# Shaping a minibinder against the Rubisco large chain

Our target is the large chain of ribulose bisphosphate carboxylase, or Rubisco, from Chlorobiaceae. The site is a broad surface of strands, helices and loops, and we approach it with an 81-residue minibinder.

The target sequence: MMRCLLDVDWSTLVERSQVLGEARRRAEKQTGEPKIYLANVTDEVDRLIEQHDIAVSNGANALLINALPVGLSAVRMLARHTKVPLIGHFPFIAAFSRMEKYGIHSKVMTKLQRLAGLDSIIMPGFGSRMMTPEEEVQENIAECLQDFGHIRRSLPVPGGSDSALTLETVYRKVGSVDFGFVPGRGVFGHPMGPKAGAASIRQAWSAIKEGISLERYAAGHPELQAMIDGAQGKK

The starting binder: MGYPMVIVAPPGSPVAKRIMKRVLRWQDENGESDEDLEERIKRLENRAEDKLPVFISPPDDDDDDVDEDDVADVFAILSAS

The two are predicted to dock like this:
Amino acid sequence: MMRCLLDVDWSTLVERSQVLGEARRRAEKQTGEPKIYLANVTDEVDRLIEQHDIAVSNGANALLINALPVGLSAVRMLARHTKVPLIGHFPFIAAFSRMEKYGIHSKVMTKLQRLAGLDSIIMPGFGSRMMTPEEEVQENIAECLQDFGHIRRSLPVPGGSDSALTLETVYRKVGSVDFGFVPGRGVFGHPMGPKAGAASIRQAWSAIKEGISLERYAAGHPELQAMIDGAQGKK
Amino acid sequence: MGYPMVIVAPPGSPVAKRIMKRVLRWQDENGESDEDLEERIKRLENRAEDKLPVFISPPDDDDDDVDEDDVADVFAILSAS
Repeated sequence: MMRCLLDVDWSTLVERSQVLGEARRRAEKQTGEPKIYLANVTDEVDRLIEQHDIAVSNGANALLINALPVGLSAVRMLARHTKVPLIGHFPFIAAFSRMEKYGIHSKVMTKLQRLAGLDSIIMPGFGSRMMTPEEEVQENIAECLQDFGHIRRSLPVPGGSDSALTLETVYRKVGSVDFGFVPGRGVFGHPMGPKAGAASIRQAWSAIKEGISLERYAAGHPELQAMIDGAQGKK
Repeated sequence: MGYPMVIVAPPGSPVAKRIMKRVLRWQDENGESDEDLEERIKRLENRAEDKLPVFISPPDDDDDDVDEDDVADVFAILSAS
């Protein structure tokens, strides 16, 4: 009955990988710098290797997987197979956190994801919709980065509703540059469009590096100014 | 409904650089670059402070609103020198 899922899923993954892979290669040609297209290959255990091979052969050079739903043994299998970076995403971490009566701390799940071989781990961040306590976010970041024998550190990615307006806060709370920042909504939802959204992230980083407030730096940088105006209800 | 997931890391992160080195090695092994791998790694290690690694994933839903020109522009701008 349901082998139709293989045909539909395969076609969509191929098409997305080719489209976004072409965008990646075009940007590499324009800038002379490597770019990373991250394909989501979350699927049943029996299909993970096939989905990996499809995505990577069609343009992906990194993989995203929802580690908890597929299971950590399956993540380990994929990590042993792949030569590209593997990034874990957390759609079920809210369910585990809301199950606190049953006693699984998110830092345990983070350590297990690192042990499974994830190069980067996306987690609920500061001010996330999941309302994760800041101390728990800090513990998860530490679990990614602390020395643990020969086990490589994973890049912590505290996700939230992020934009040019939140970058400094995330940076200061992490306390180092060893993090990933998730500004997809702030980039692609920017009032002046995605190109301006990307510029606003760079402008926010430049303000941090120069030690200048966002408000002061935004003078002369209309892409960042648009984010500030939107947050204040100005149009 | 969904926007592409974008992950950026500050320049200078040793962990992000190791991830980028893995990408460079894979690209070299698979013939995606004509440049010498060692020169690419050297350039990554000496990279200017304002170049951000960028990871872009498709949207979570199967909405076809993602414009490849927009994605290419975002790739180029977030990691441009």

The target's strands contribute Ile36, Leu38, Ile122 and Val157, its loops include Val177 to Pro183, and its helices add Arg16, Phe188, Arg202 and Trp205.

Every structure and effect on binding here is computed, not measured. We compare each mutant with the working design, the best so far. Substituted residues always belong to the binder, and the partners they touch belong to the target.

## Tyr3Asp + Val23Asn + Glu29Gln

Tyr3 lies against target Arg185, Phe188 and Gly189, Val23 touches Ile36, Asn61 and Pro85, and Glu29 pairs with Lys83. In predicted binding, this mutant is on par with the working design, which stays. Asp3 keeps only Phe188 and Gln29 loses the salt bridge, but Asn23 hydrogen-bonds to Asn61, perhaps compensating.

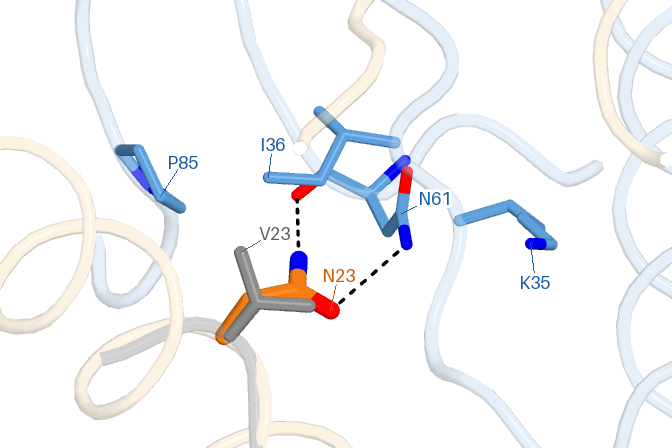
Val23Asn beside target Ile36, Asn61 and Pro85, with the old side chain gray, the new one orange and the target blue. These views use one predicted model apiece and draw its polar contacts as dashes; the description keeps to bonds found in a majority of the models.

## Tyr3Leu + Val8Trp + Pro11Val

Tyr3 changes along with Val8, whose backbone pairs with target Phe181, and Pro11, which touches Trp205. Modelled in complex, this is seemingly a weaker binder. Trp8 keeps the pairing and reaches Leu167 and Trp205, while Leu3 holds only Arg185 and Val11 disengages. The bulky indole may disturb the neighbouring loop.

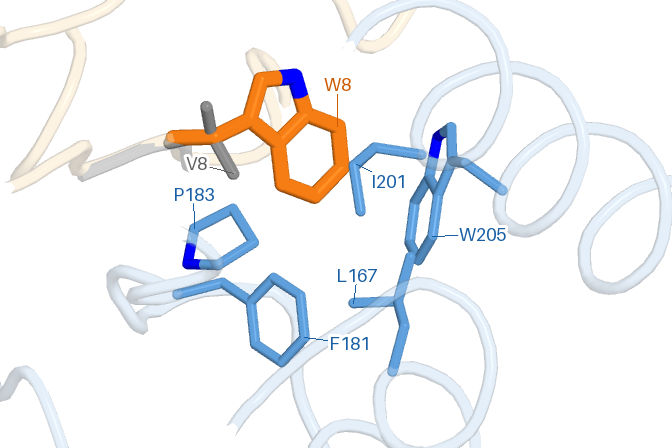
Val8Trp near target Leu167, Phe181 and Trp205.

## Tyr3Met + Ser13Arg + Pro14Tyr + Asp69Thr

Besides Tyr3, we change Ser13, which hydrogen-bonds to target Asp178, the barely engaged Pro14, and Asp69, which pairs with Arg26. The prediction is worse binding. Tyr14 gains Arg153, but Met3 disengages, Thr69 loses the salt bridge, and Arg13 bonds to Asp178 only through its backbone. Serine's small hydroxyl may be hard to replace.

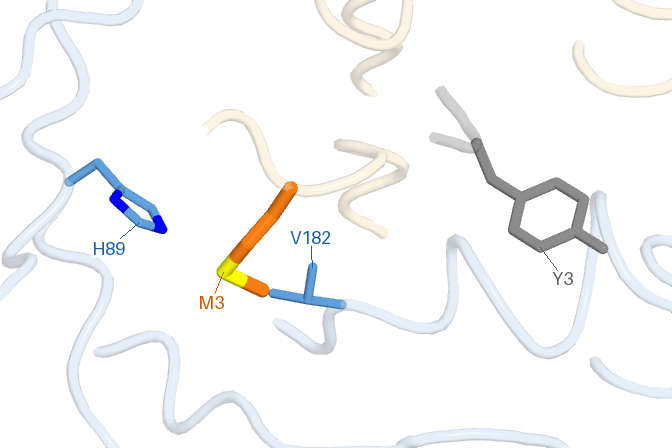
Tyr3Met near target His89 and Val182, with the old binder laid onto the new pose.

## Pro4Phe + Val8Trp + Ser13Tyr + Ala76Ser

Pro4 rests on target Phe188, Val8 on Phe181, and Ser13 on Val177 and Asp178, while Ala76 skims Gln30. This mutant is expected to bind less strongly than the working design. Phe4 moves to Leu64 and Ser76 bonds to Gln30, but Trp8 loses its backbone pairing and Tyr13 its hydrogen bond. Large rings probably fit this stretch poorly.

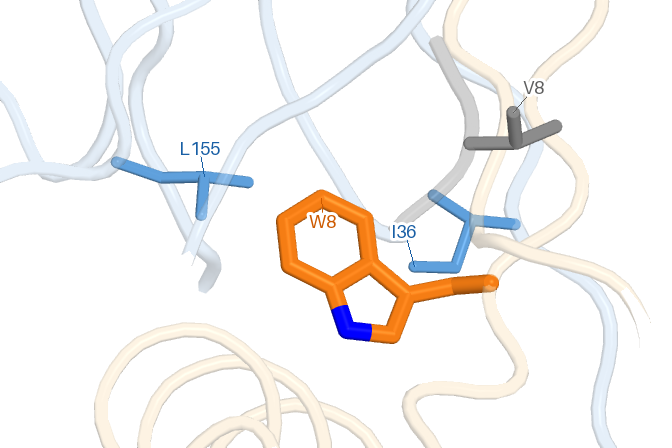
Val8Trp near target Ile36 and Leu155, with the old binder laid onto the new pose.

## Ser13Asp + Leu24Ala + Val54Phe

Ser13 bonds to target Asp178, Leu24 touches Pro34, and Val54 grazes Ile36. In the model, interaction with the target is disfavoured. Ala24 loses contact and Phe54 adds little. Asp13 puts a negative charge beside Asp178, and the lost hydrogen bond, shared by all three Ser13 substitutions, is a likely cost.

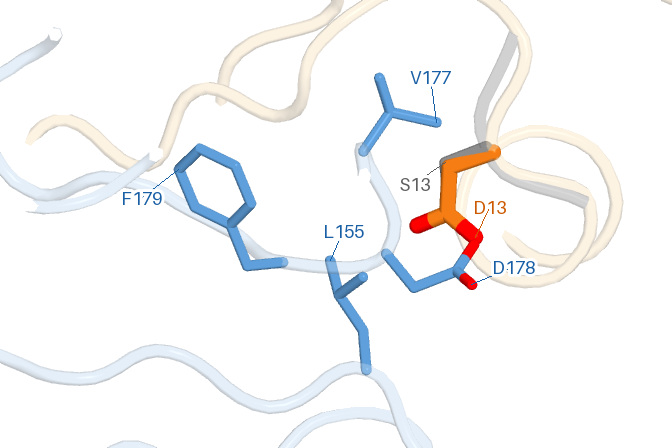
Ser13Asp beside target Val177, Asp178 and Phe179.

## Pro10Arg + Glu29Gln + Pro59Asn

Pro10 sits against target Val177, Phe179 and Trp205, Glu29 pairs with Lys83, and Pro59 brushes Arg16. Predicted binding is level with the working design. Arg10 keeps proline's partners and adds Tyr171, plausibly using its long aliphatic stem. Gln29 and Asn59 make no lasting contact.

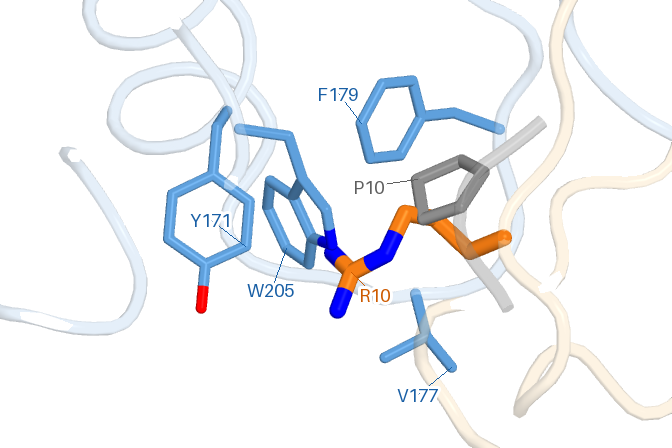
Pro10Arg among target Tyr171, Val177, Phe179 and Trp205.

## Val15Leu + Glu32Asp + Phe75Leu

Val15 lies along target Arg153 to Leu155, Glu32 pairs with Arg24 and Arg25, and Phe75 nestles among Ala23, Arg24, Ala27, Lys35 and Ile36. The modelled binder seems no different in strength. All three touch fewer partners, but Leu15 and Leu75 keep their backbone hydrogen bonds and Asp32 still pairs with Arg24, which may suffice.

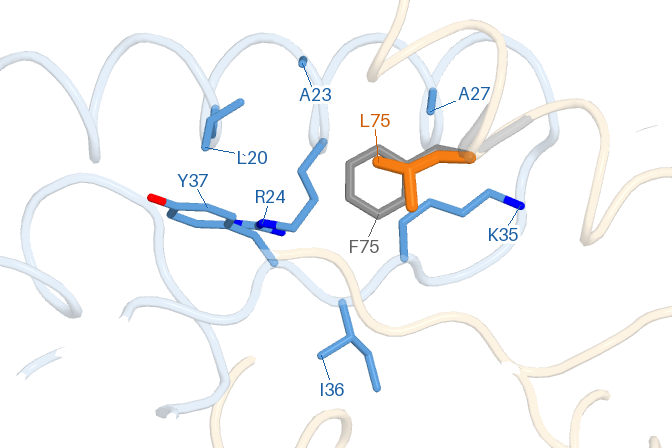
Phe75Leu near target Ala23, Ala27, Lys35 and Ile36.

## Tyr3Phe + Ala9Val + Arg22Lys

Tyr3 covers target Phe188 and Ala9 skims Leu155. Arg22 bonds to the backbone of Thr82 to Val84 and pairs with Asp119. We predict much the same binding. Phe3 keeps tyrosine's contacts, Val9 meets Leu155, and Lys22 retains only the salt bridge among those bonds, suggesting the backbone bonds are dispensable.

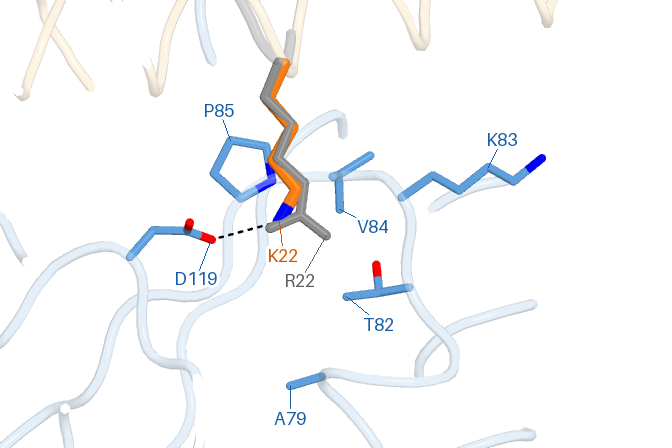
Arg22Lys beside target Thr82, Lys83, Val84 and Asp119.

## Ile7Ser + Pro10Lys + Val66Met

Ile7, on the binder's first strand, rests on target Ile122, Val157 and Gly180. Pro10 touches Trp205, and Val66 touches Leu20. Computed binding is weaker than the working design's. Met66 keeps Leu20, but Ser7 and Lys10 disengage and the binder shifts. Since arginine was tolerated at position 10, I suspect the loss of hydrophobic bulk at 7.

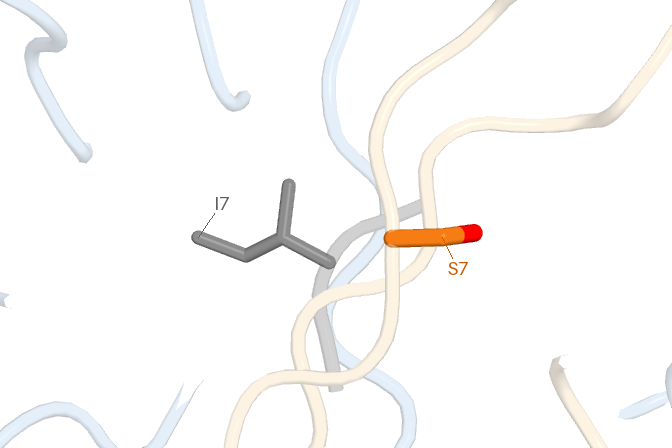
Ile7Ser, with the old binder laid onto the new pose and no target residue close enough to draw.

## Val6Ile + Ile7Leu + Arg22Asp + Phe75Tyr

Val6 touches target Pro183 and Phe188, Ile7 touches Ile122, Arg22 pairs with Asp119, and Phe75 lies against Ile36. Interaction is predicted to be essentially unaffected. Ile6 and Leu7 preserve the hydrophobic contact, and Tyr75 adds a bond to the Ile36 backbone. Asp22 faces a like charge in Asp119, perhaps offset by its new salt bridge to Arg152.

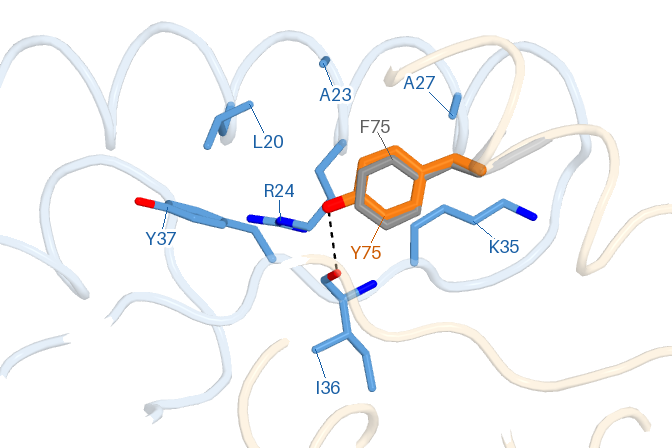
Phe75Tyr near target Arg24, Lys35 and Ile36.

## Gly12Glu + Asp50Asn + Ala72Phe + Ile77Thr

Gly12 hardly reaches the target, Asp50 pairs with Arg202, Ala72 touches Ala23, and Ile77 lies on Lys195, Ala198 and Ala199. This mutant is predicted to be superior, and it becomes the working design. Glu12 forms a salt bridge with Lys209, and Phe72 spreads over Ala23, Arg26, Ala27 and Gln30. Asn50 and Thr77 keep backbone bonds to Arg202. The new contacts may outweigh Asp50's lost salt bridge, though no substitution is isolated.

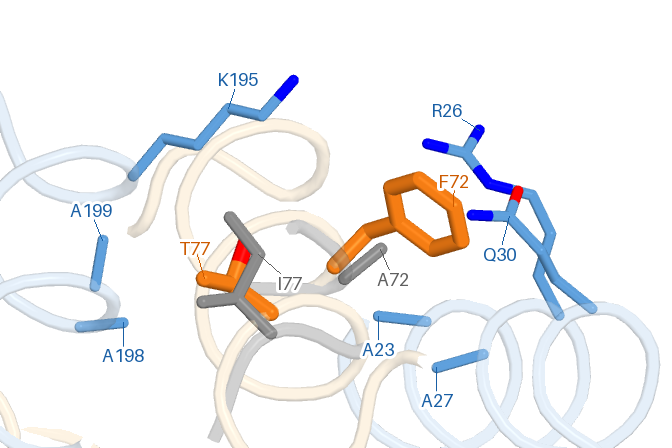
Ile77Thr and Ala72Phe near target Ala23, Arg26, Gln30, Ala198 and Ala199.

## Glu12Asn + Val23Ile + Phe75Leu

Glu12 now pairs with target Lys209, Val23 touches Asn61, and Phe75 reaches Ala23 and Ile36. The model suggests a weaker binder. Asn12, Ile23 and Leu75 lose those very contacts. Leu75 was tolerated earlier, so the missing salt bridge or the change at 23 seems more likely responsible.

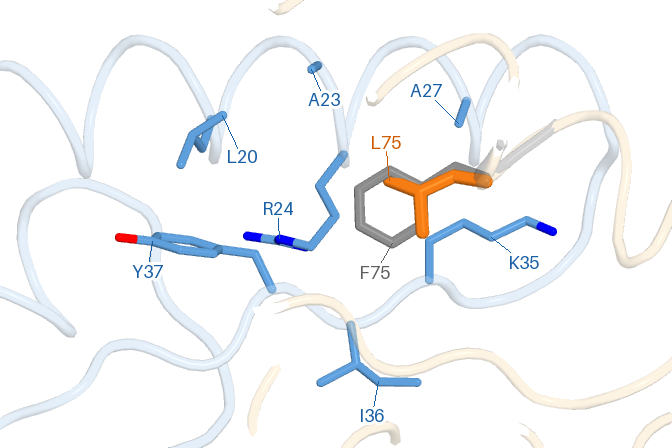
Phe75Leu near target Arg24, Ala27, Lys35 and Ile36.

## Gln27Glu + Asp64Ala + Leu78Phe

Gln27 hydrogen-bonds to target Glu28, Asp64's backbone bonds to Arg16, and Leu78 touches Ala198 and Ile201. The prediction is better binding, so we carry all three forward. Glu27 pairs with Arg24 and bonds to Asn61, despite nearby Glu28. Ala64 keeps its backbone bond, and Phe78 extends to Arg202. Both the charge pair and the broader ring could help.

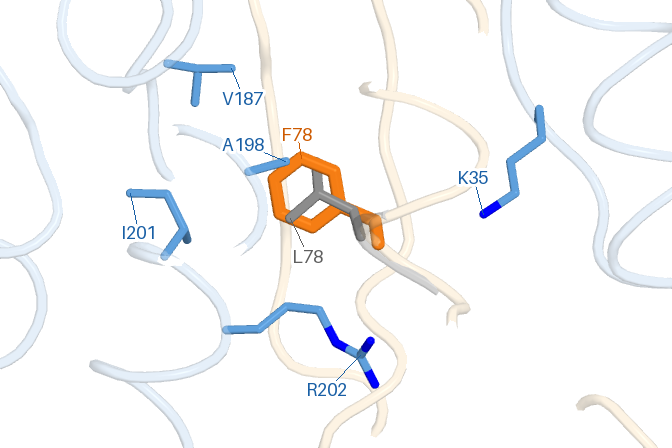
Leu78Phe among target Ala198, Ile201 and Arg202.

## Arg22Lys + Pro59Ser + Phe72Glu + Thr77Val

Arg22 pairs with target Asp119, Pro59's backbone bonds to Arg16, Phe72 covers Ala23 to Gln30, and Thr77 touches Ala198. This mutant is expected to bind less strongly. Lys22 and Val77 stay engaged, and Glu72 trades coverage for a salt bridge with Arg26. Binder residues 59, 61 and 64 lose their backbone bonds to Arg16, a possible cause.

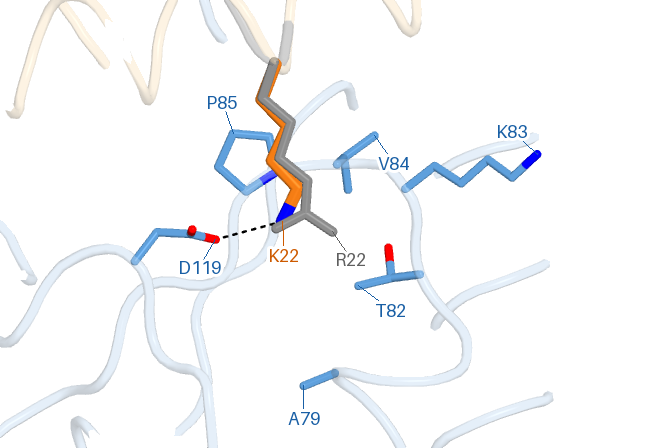
Arg22Lys beside target Lys83, Val84, Pro85 and Asp119.

## Glu29Leu + Leu52Trp + Asp61Ser + Asp62Glu

Glu29 now only brushes target Lys83, Leu52 touches Trp205, and Asp61 and Asp62 engage Arg16. Modelled interaction is about unchanged, and the working design stays. Leu29 remains peripheral, and Ser61 keeps its backbone bond. Trp52 gains Leu167 and Ile201, perhaps balancing Glu62, which loses the salt bridge and approaches target Asp9.

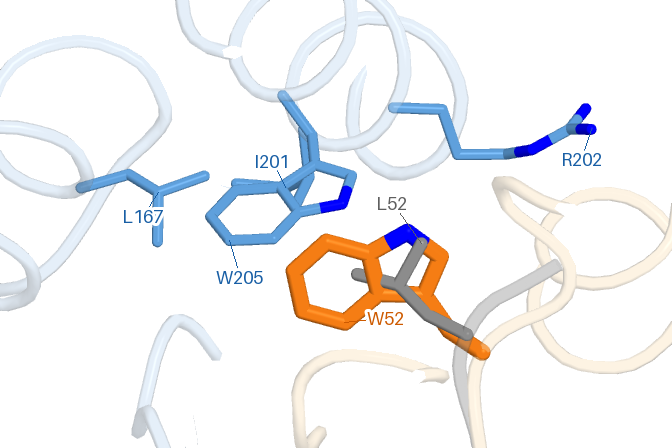
Leu52Trp among target Leu167, Ile201 and Trp205.

## Leu52Tyr + Ile56Arg + Asp63Trp + Phe78Tyr

Leu52 touches target Trp205, Ile56 pairs backbones with Ile36 and Leu38, Asp63 skims Arg16, and Phe78 rests on Ile201. Predicted binding is far inferior to the working design's. The binder shifts: Tyr52 keeps Trp205, but Arg56 loses the strand pairing, Trp63 meets Val19, and Tyr78 ends up by Arg16. Putting charge or a hydroxyl at these hydrophobic positions may unseat it.

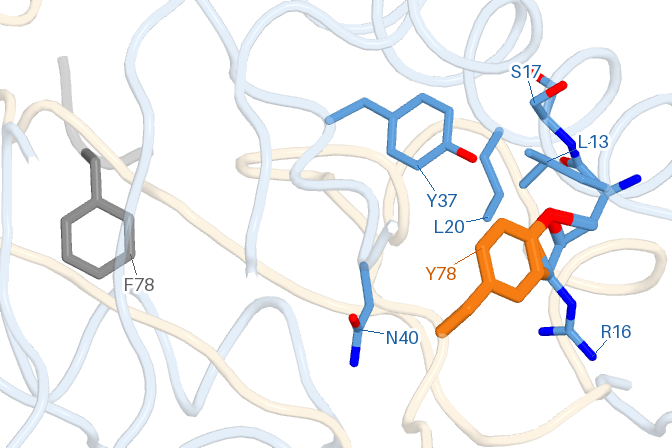
Phe78Tyr near target Arg16, Leu20 and Tyr37, with the old binder laid onto the new pose.

## Pro11Ser + Arg43Ala + Val66Asp

Pro11 now grazes target Trp205, Arg43 bonds to Gly32 and pairs with Glu33, and Val66 touches Leu20. The modelled complex points to a weaker binder. None of the new residues holds a steady contact. Alanine cannot form the salt bridge, and aspartate probably suits Leu20 poorly.

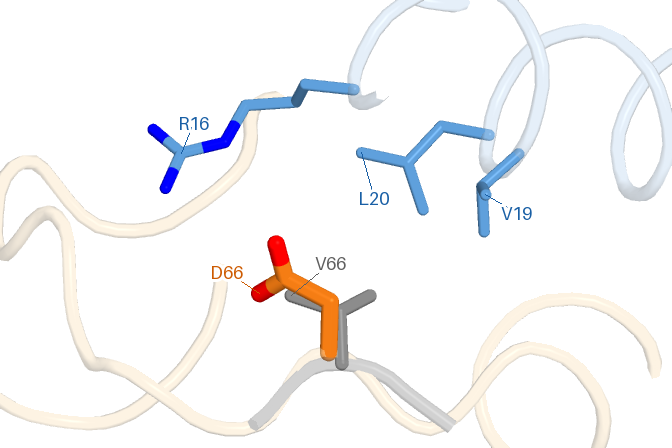
Val66Asp near target Arg16, Val19 and Leu20.

## Arg18Glu + Phe72Ala + Ala80Glu

Arg18 bonds to the backbone of target Arg153 beside the like-charged Arg152, Phe72 covers Ala23 to Gln30, and Ala80's backbone bonds to Arg202. Binding is predicted to be about the same, so we keep the working design. Glu18 disengages, Ala72 retains only Ala23, and Glu80 keeps its bond. Relieved repulsion may offset the losses, or Phe72 may matter less than its contacts suggest.

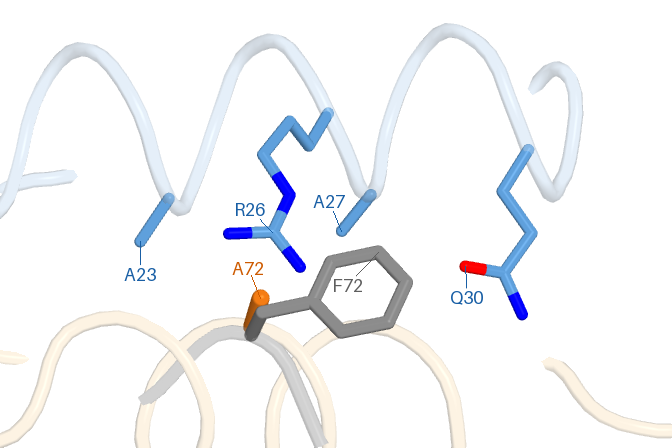
Phe72Ala near target Ala23, Arg26, Ala27 and Gln30.

## What this target wants

The best design carries Gly12Glu + Gln27Glu + Asp50Asn + Asp64Ala + Ala72Phe + Ile77Thr + Leu78Phe and is predicted to bind far better than the start.

Its sequence: MGYPMVIVAPPESPVAKRIMKRVLRWEDENGESDEDLEERIKRLENRAENKLPVFISPPDDDDADVDEDDVFDVFATFSAS

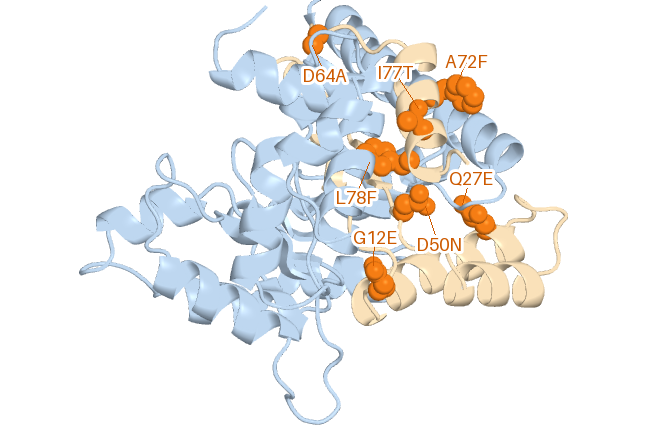
The final complex, with the target pale blue, the binder pale orange and the changed side chains as orange spheres.

The predictions favour two paired binder strands, with Val8 against target Phe181 and Ile56 against Ile36 and Leu38. They favour an aliphatic side chain at binder position 7, a small serine at 13 facing target Asp178, and hydrophobic residues at 75 and 78. Around these, they favour glutamates at binder positions 12 and 27, facing target Lys209 and Arg24, and a loop whose backbone holds target Arg16.

Binder positions 3, 22, 29 and 72 appear more forgiving. Because substitutions always come in groups, each preference is an inference. With that caution, the predictions argue against tryptophan at binder position 8, replacing Ser13, serine at 7, and charge at 56 or 66.